The target was acylphosphatase.

Target sequence: MYMRKRAHVLISGRVQGVWFRVNTKDRAQQLGVKGWVRNTPDGKVEALFEGEEEGVKQMIEWCREGPPLAKVSEVKVKWEEPENDFKGFSIRY

Starting antibody Fv, with heavy (H:) and light (L:) chains each numbered sequentially: VH: QVQLVQSGAEVKKPGASVKVSCKGSGYTDTGFYIHWVRQAPGQRLEWIGEIFNSQGDTKYNQKFKGRVTLTVDISASTAYMELSSLRSEDTAVYYCARPIDPDDPENNQSIWGQGTLVTVSS VL: DVVMTQSPLSLPVTPGEPASISCRSSQSLTYKGKNYYLNWYLQKPGQSPQLLIYGLSNRLSGVPDRFSGSGSGTDFTLKISRVEAEDVGVYYCMQELQYPSTFGQGTKVEIK

Predicted starting complex, target first:
């Protein structure tokens, strides 16, 4: 039984310049999760995950760990209504 | 247009401290992220540490164990590296550098300061 | 700390010929099946270091396509398909998988 979910995520800490976005994209592709990830001007990573509920939850849990040089201090999650409007997962600039 | 300009060469005695400045030009109003690297004569490059946000959060190479302090003056667009309890083996050219963003092909310029020679001699 | 070991340390080359520089890490640089954490720098005579290759194989903007990086695990290679006079200097590999980031000893490339 698959529920589609959409999560808007804001990741704080030592998170820019540590390959966070490439690793997020790699994980999303492995899990079949669509959406995007970007760096914010104030030093955070922002992402939108849409897909099967378990895949989206796994993406959020990975964000709490981050890649090897990251130090994640906080992950804020806002659940949204799925719109199914993404073809894949991309890095936004 | 973006460049990093470092303070001039310094000669110090053992036990003294040195503070090297790294002034940016063309900075945006967003976060601040600077690496510090040194190179002793004839030796490899050695990472000292980094300051990685506008609030001054840092990460240090433990080799320098409490002897190095990285700071930033946001209003002056200037980062500083202070190294204390100087030894002769600290003689090196000290560089500041802005890291690339490896995920951003449009914003991946490698920008290094010109280097600051610090000589520690009796 | 991850120890980075380069060979050769001195590489005299004839212009127009290929060159190859090896870099070996004391620990695997593989993370979740990827080897993103190996960079190559060039320090030309009298200049600051400059990044050439990041994330194993990505050329920085403005770096000629005669430069290529490859490898995995603990073994990495920088290749120059046809060396030009402007390529002289000292080449360093650098890992950024673990703090502290560490560099190899350098390979001095010069025209013979």
């Amino acid at each position: 039984m698959y529920m589609r979910k959409r999560a808007h995520v804001l990741i704080s800490g030592r998170v820019q310049g540590v390959w966070f976005r490439v690793n997020t994209k790699d994980r999303a592709q492995q899990l079949g999760v669509k959406g995007w990830v970007r760096n914010t001007p104030d030093g955070k990573v922002e992402a939108l995950f849409e897909g099967e509920e378990e895949g989206v939850k796994q993406m959020i849990e990975w964000c709490r760990e981050g890649p090897p040089l990251a130090k994640v201090s906080e992950v804020k999650v806002k659940w949204e209504e799925p719109e199914n409007d993404f073809k894949g997962f991309s890095i936004r600039y | 247009q973006v460049q990093l300009v470092q303070s001039g060469a310094e000669v110090k005695k053992p036990g003294a401290s040195v503070k090297v400045s790294c002034k940016g030009s063309g900075y945006t109003d967003t976060g601040f992220y600077i690496h510090w690297v040194r190179q002793a004569p004839g030796q490899r490059l050695e990472w000292i540490g980094e300051i990685f946000n506008s609030q001054g959060d840092t990460k240090y190479n433990q080799k320098f164990k409490g002897r190095v302090t990285l700071t930033v003056d946001i209003s002056a667009s200037t980062a500083y590296m202070e190294l204390s309890s100087l030894r002769s083996e600290d003689t090196a050219v000290y560089y500041c550098a802005r890291p690339i963003d490896p995920d951003d092909p449009e914003n991946n310029q490698s920008i290094w300061g010109q280097g600051t020679l610090v000589t520690v001699s009796s | 700390d991850v120890v980075m070991t380069q060979s050769p340390l001195s590489l005299p080359v004839t212009p127009g010929e290929p060159a190859s520089i090896s870099c070996r890490s004391s620990q695997s640089l593989t993370y979740k099946g990827k080897n993103y954490y190996l960079n190559w720098y060039l320090q030309k005579p009298g200049q600051s270091p400059q990044l050439l290759i990041y994330g194993l194989s990505n050329r920085l903007s403005g770096v000629p396509d005669r430069f290529s990086g490859s490898g995995s695990g603990t073994d990495f290679t920088l290749k120059i398909s046809r060396v030009e006079a402007e390529d002289v200097g000292v080449y360093y590999c650098m890992q950024e998988l673990q703090y502290p980031s560490t560099f190899g000893q350098g390979t001095k490339v010069e025209i013979k």

Every structure and every effect on binding described here was computed, and none was measured.

## Mutant 1: H:D103K

The mutation H:D103K, in CDR-H3, was predicted to be strongly deleterious relative to the starting design, which remained the incumbent, or best design so far. The aspartate had lain against target W19, R21 and V22. It formed a salt bridge with R21 and accepted hydrogen bonds from the backbone of R21 and V22, while its own backbone bonded to target Y93.

The mutant could not be placed on the target with confidence, so its contacts were unknown. A long, positive lysine was probably a poor match for a site offering an arginine and backbone NH groups, both natural partners for a carboxylate.

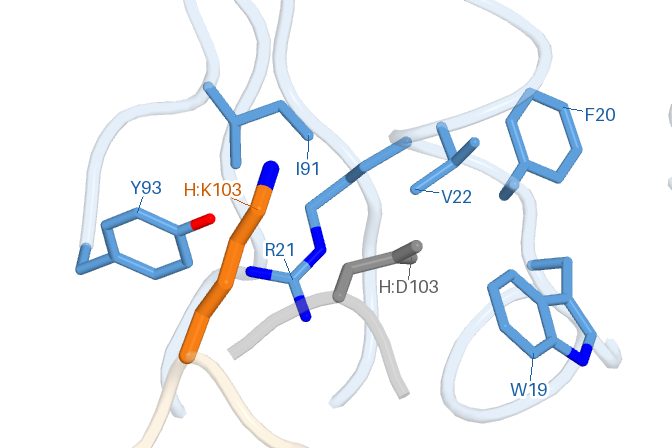
H:D103K laid onto the starting pose beside target W19, F20, R21, V22 and Y93, with the old side chain in gray, the new one in orange and target residues in blue. Only one of the repeated predictions is pictured each time, with dashes for its possible hydrogen bonds; the text goes by what most predictions agree on, which may be fewer bonds.

## Mutant 2: H:P105G and L:T30S

Combining H:P105G in CDR-H3 with L:T30S in CDR-L1 was predicted to be neutral, and neither mutation was kept. The proline had rested against target Y93, a contact that glycine lost, and neither threonine nor serine at L:30 engaged the target consistently. Elsewhere, H:F52 reached target G13 and H:D104 formed a salt bridge with target R21. Either the proline contact was worth little, or these gains offset its loss.

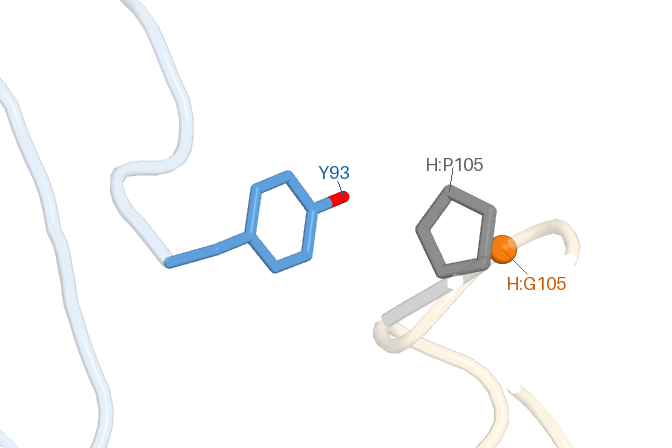
H:P105G with target Y93.

## Mutant 3: L:Y37F

With L:Y37F in CDR-L1, predicted affinity was essentially unchanged, so the incumbent stayed. The tyrosine had pressed its ring against target W19 and P68 and made a hydrogen bond to target N23. Phenylalanine kept the ring contacts and gave up only that bond. The hydroxyl therefore seemed to add little, as often happens when an interface hydrogen bond merely replaces one to water.

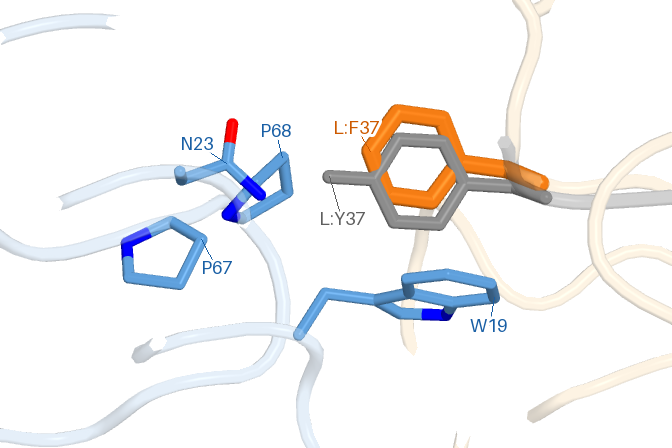
L:Y37F among target W19, N23, P67 and P68.

## Mutant 4: H:D101S and L:L97Y

This mutant carried H:D101S in CDR-H3 and L:L97Y in CDR-L3, and the modelled interaction got weaker. In the incumbent, which was retained, H:D101 made a salt bridge with target R21 and a hydrogen bond to target N39, while L:L97 leaned on target P68.

No reliable arrangement of the mutant complex emerged. Serine lacks the charge needed for the salt bridge, which offered a plausible explanation, but this result alone could not divide the blame between the mutations.

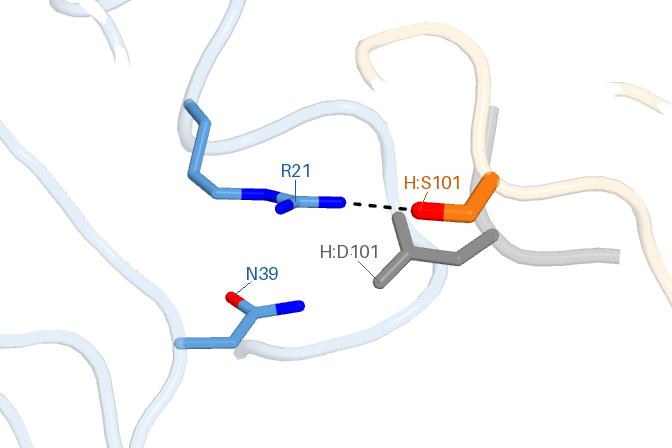
H:D101S with target R21 and N39.

## Mutant 5: L:Y36R

L:Y36R, in CDR-L1, was predicted to be strongly beneficial and gave a new incumbent. The tyrosine had contacted target W19 and V22 and donated a hydrogen bond to target D26. Arginine stayed against W19, let go of V22 and formed a salt bridge with D26.

The likely source of the gain was the pairing of opposite charges at this acidic residue on a target helix. Arginine suits such mixed surroundings, since its long side chain can lie along an aromatic ring while its guanidinium group reaches a carboxylate.

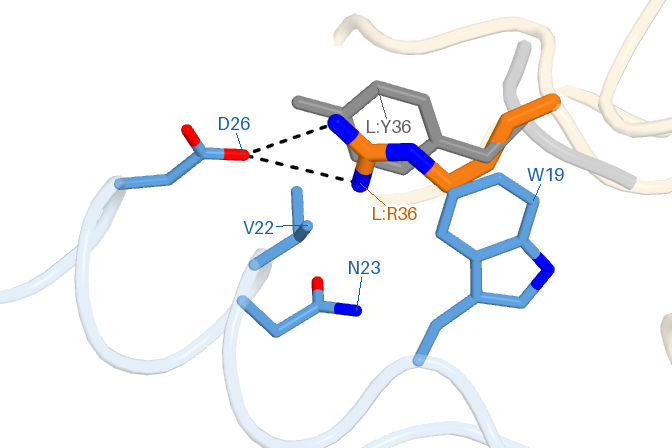
L:Y36R beside target W19, V22, N23 and D26.

## Mutant 6: L:Y37V

When L:Y37V was made in the new incumbent, predicted affinity was much lower, and the mutation was dropped. Valine kept none of the tyrosine's contacts with target W19, P68 and N23. The neighbouring L:R36 picked up a contact with target V22, which evidently did not compensate.

Phenylalanine had been tolerated at L:37, so the missing hydroxyl was an unlikely cause. Together, the substitutions suggested that the ring mattered: valine is also hydrophobic, but it was probably too short to reach the tryptophan and proline.

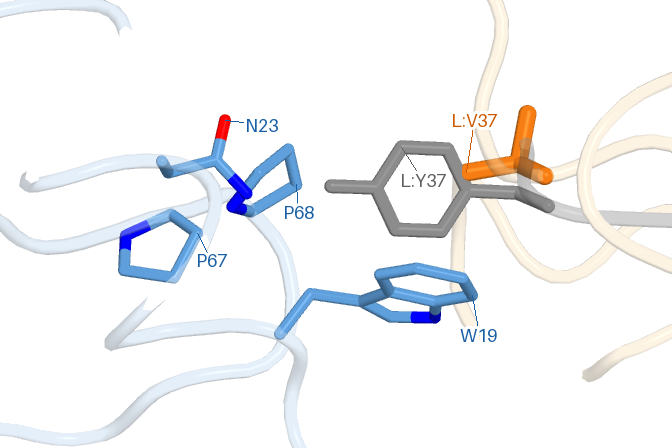
L:Y37V with target W19, N23, P67 and P68.

## Mutant 7: H:T30N

The CDR-H1 mutation H:T30N left the modelled interaction about as strong as before and was not carried forward. Threonine had touched target P41, whereas asparagine lay against the adjacent D42. One small polar residue had replaced another, and the contact moved along the same target loop, apparently in an even trade.

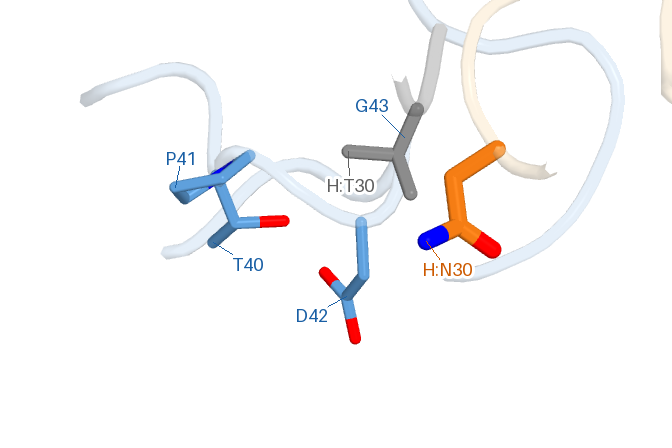
H:T30N next to target T40, P41, D42 and G43.

## Mutant 8: H:D103M

H:D103M made the modelled interaction much weaker, and the incumbent stood. There the aspartate sat against target W19, R21 and V22, paired with the charge of R21 and accepted hydrogen bonds from the backbone of target F20 and R21. Methionine lost all of these, keeping the backbone bond to target Y93 and settling against I91 and Y93 instead. The disturbance spread, as H:P102 came away from target G17 and W19, and H:T30 from target P41.

Both a positive and an uncharged replacement had now fared badly. The site appeared to need the compact carboxylate itself, which may also have held the neighbouring part of CDR-H3 in place.

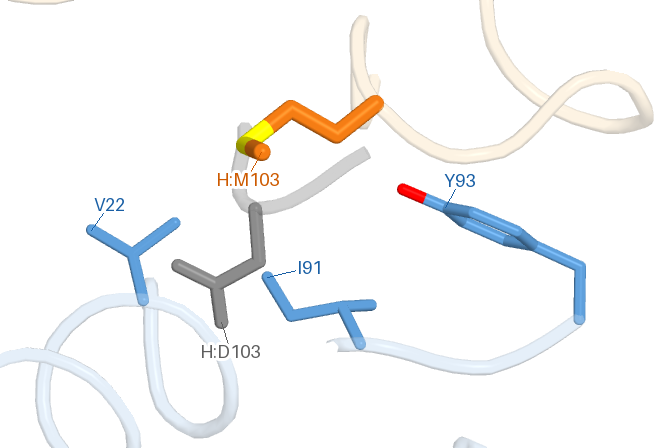
H:D103M with target V22, I91 and Y93, the earlier binder laid onto the mutant's pose.

## Mutant 9: L:R36M

L:R36M was predicted to be deleterious, so arginine was retained. Methionine preserved the contact with target W19 but could not form the salt bridge with target D26. Nearby L:K34 took over the pairing with D26, perhaps softening the loss, while L:Y99 lost a hydrogen bond to target R14. Because methionine offers a long, flexible side chain without a charge, the comparison supported the idea that charge at L:36 was useful.

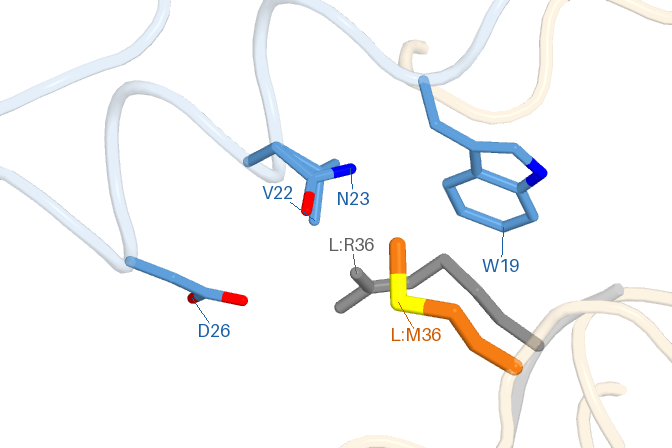
L:R36M alongside target W19, V22, N23 and D26.

## Mutant 10: L:N58V

For L:N58V, in CDR-L2, the prediction was neutral, and the incumbent did not change. Asparagine had only grazed target W19, and valine made no lasting contact at all. The contact between H:T30 and target P41 also disappeared. Neither loss carried an evident cost, as might be expected at the rim of an interface.

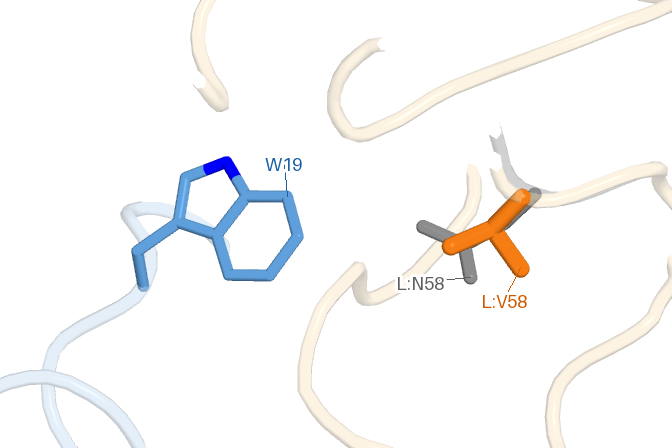
L:N58V with target W19.

## Mutant 11: H:D29N

After H:D29N in CDR-H1, predicted affinity stayed about level, and the mutation was set aside. The aspartate had made only glancing contact with target P41, and asparagine had no persistent partner. Unlike H:D103, this aspartate had no salt bridge to the target, which probably explained why its charge was dispensable.

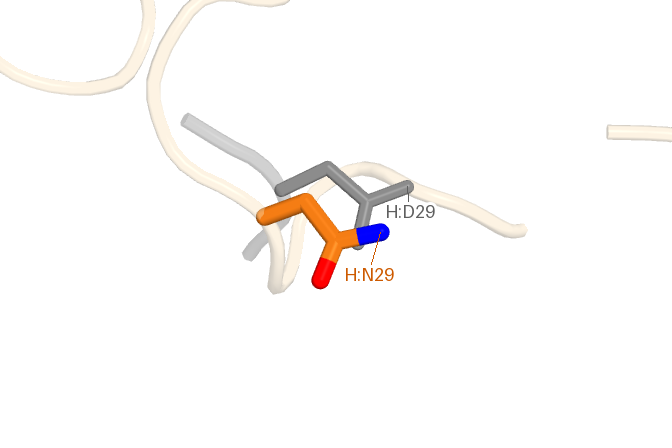
H:D29N, with no target residue near enough to be drawn.

## Mutant 12: L:L97Y

Made on its own, L:L97Y in CDR-L3 gave higher predicted affinity and joined L:Y36R in the incumbent. Tyrosine lay against target P68, just as leucine had. The contacts that changed were elsewhere: L:Y31 now touched target N23 and made a hydrogen bond to target W62, while H:T30 left target P41.

Aromatic rings often stack well on proline, and the larger side chain may also have nudged CDR-L1 into a closer fit. The result pointed to H:D101S as the likely liability in mutant 4, although that mutant had lacked L:Y36R and the comparison was therefore indirect.

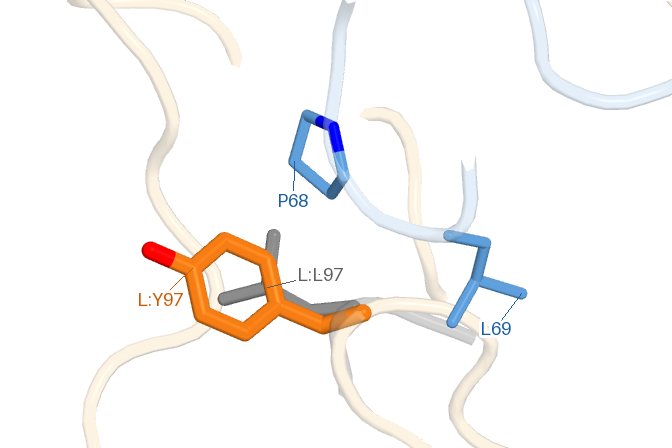
L:L97Y beside target P68 and L69.

## Mutant 13: H:P102Y

The CDR-H3 mutation H:P102Y was predicted to be strongly deleterious and was discarded. Proline had fitted against target G17 and W19, whereas tyrosine reached only W19. Next door, H:D103 lost its contact with W19 and its hydrogen bond to the backbone of target F20.

Proline is compact and restricts the backbone, so it may have both fitted closely against the target glycine and positioned the aspartate. A bulky tyrosine, with its freer backbone, seemed unable to do the same.

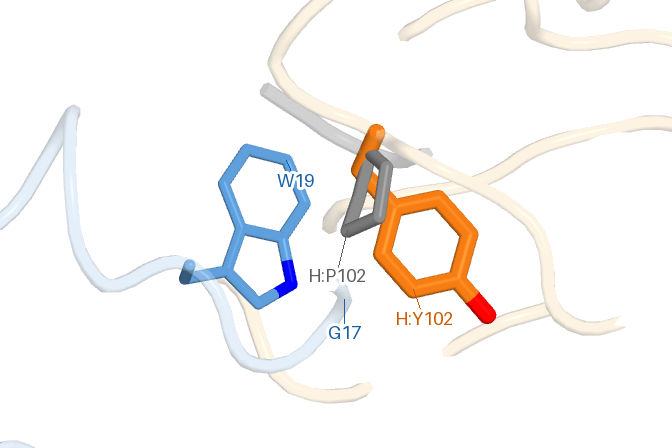
H:P102Y with target G17 and W19.

## Mutant 14: H:S54L and L:N58L

With H:S54L in CDR-H2 and L:N58L in CDR-L2 together, the modelled interaction got stronger, and both entered the incumbent. Serine at H:54 had brushed target D42, and leucine brushed both P41 and D42. At L:58, leucine stayed in marginal contact with target W19, like the asparagine before it. The clearer change involved H:F52, which moved from target R14 to D42 and G43.

The leucines' own slight contacts did not explain the gain, though a reseating of CDR-H2 against the target loop might have contributed. Neither mutation was tested alone, so neither could be given the credit.

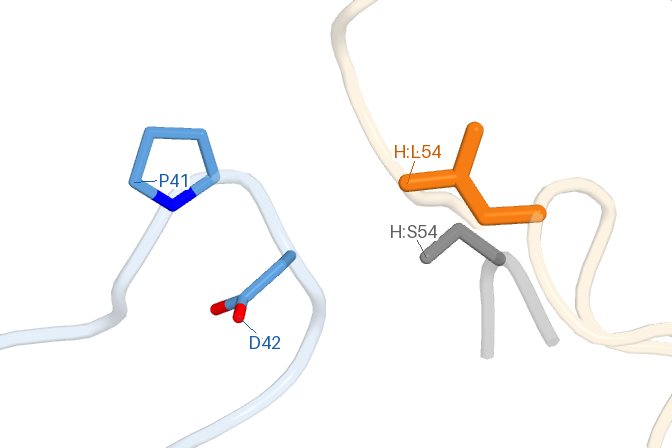
H:S54L near target P41 and D42.

## Mutant 15: H:Q55N and L:S101P

Pairing H:Q55N in CDR-H2 with L:S101P in CDR-L3 had no clear effect on predicted affinity, and the incumbent was kept. H:Q55 had skimmed target D42, and L:S101 had been just within reach of target L69. Neither replacement held a steady contact, which suggested that these fringe interactions had contributed little.

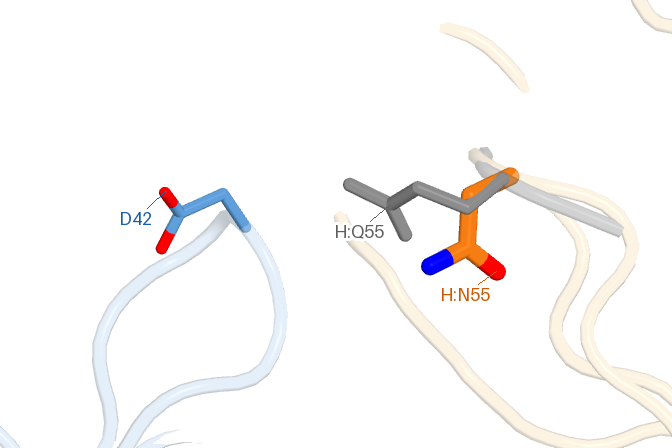
H:Q55N with target D42.

## The final design and what the target favored

The highest-ranked design was mutant 14, which carried H:S54L, L:Y36R, L:N58L and L:L97Y. Its predicted affinity was much higher than that of the starting design, and its interface was modelled with confidence.

Final sequence: VH: QVQLVQSGAEVKKPGASVKVSCKGSGYTDTGFYIHWVRQAPGQRLEWIGEIFNLQGDTKYNQKFKGRVTLTVDISASTAYMELSSLRSEDTAVYYCARPIDPDDPENNQSIWGQGTLVTVSS VL: DVVMTQSPLSLPVTPGEPASISCRSSQSLTYKGKNRYLNWYLQKPGQSPQLLIYGLSLRLSGVPDRFSGSGSGTDFTLKISRVEAEDVGVYYCMQEYQYPSTFGQGTKVEIK

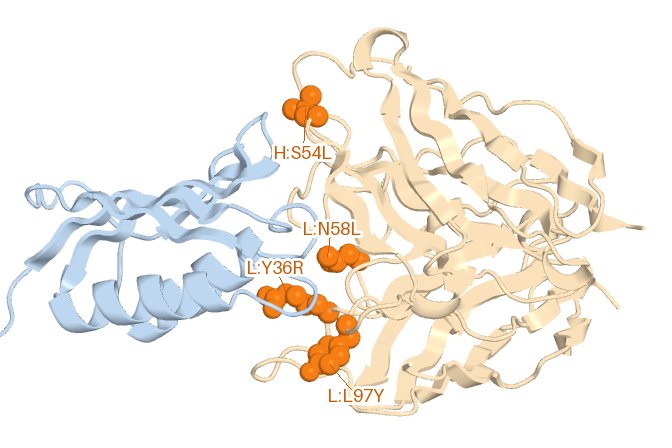
The whole final complex, with the target in pale blue, the binder in pale orange and the side chains that differ from the start as orange spheres.

The predictions favored a binder that surrounded target W19 and matched the charges of target R21 and D26. In CDR-H3, that meant an aspartate at H:103 to engage R21 and the nearby backbone, a compact proline at H:102 against target G17 and W19 and, on less direct evidence, an aspartate at H:101. In the light chain, it meant a long, positive side chain at L:36 to reach D26, an aromatic ring at L:37 against W19 and target P68, with the hydroxyl optional, and tyrosine over leucine at L:97. Leucines at H:54 and L:58 were supported only as a pair.

The changes to avoid, according to the models, were reversing or removing the charge at H:103, putting a bulky residue at H:102, shrinking the ring at L:37 to a small aliphatic group and giving up the charge at L:36. The substitutions tried at H:29, H:30, H:55, H:105, L:30 and L:101, some of them in pairs, made little predicted difference, so these positions appeared to offer more freedom.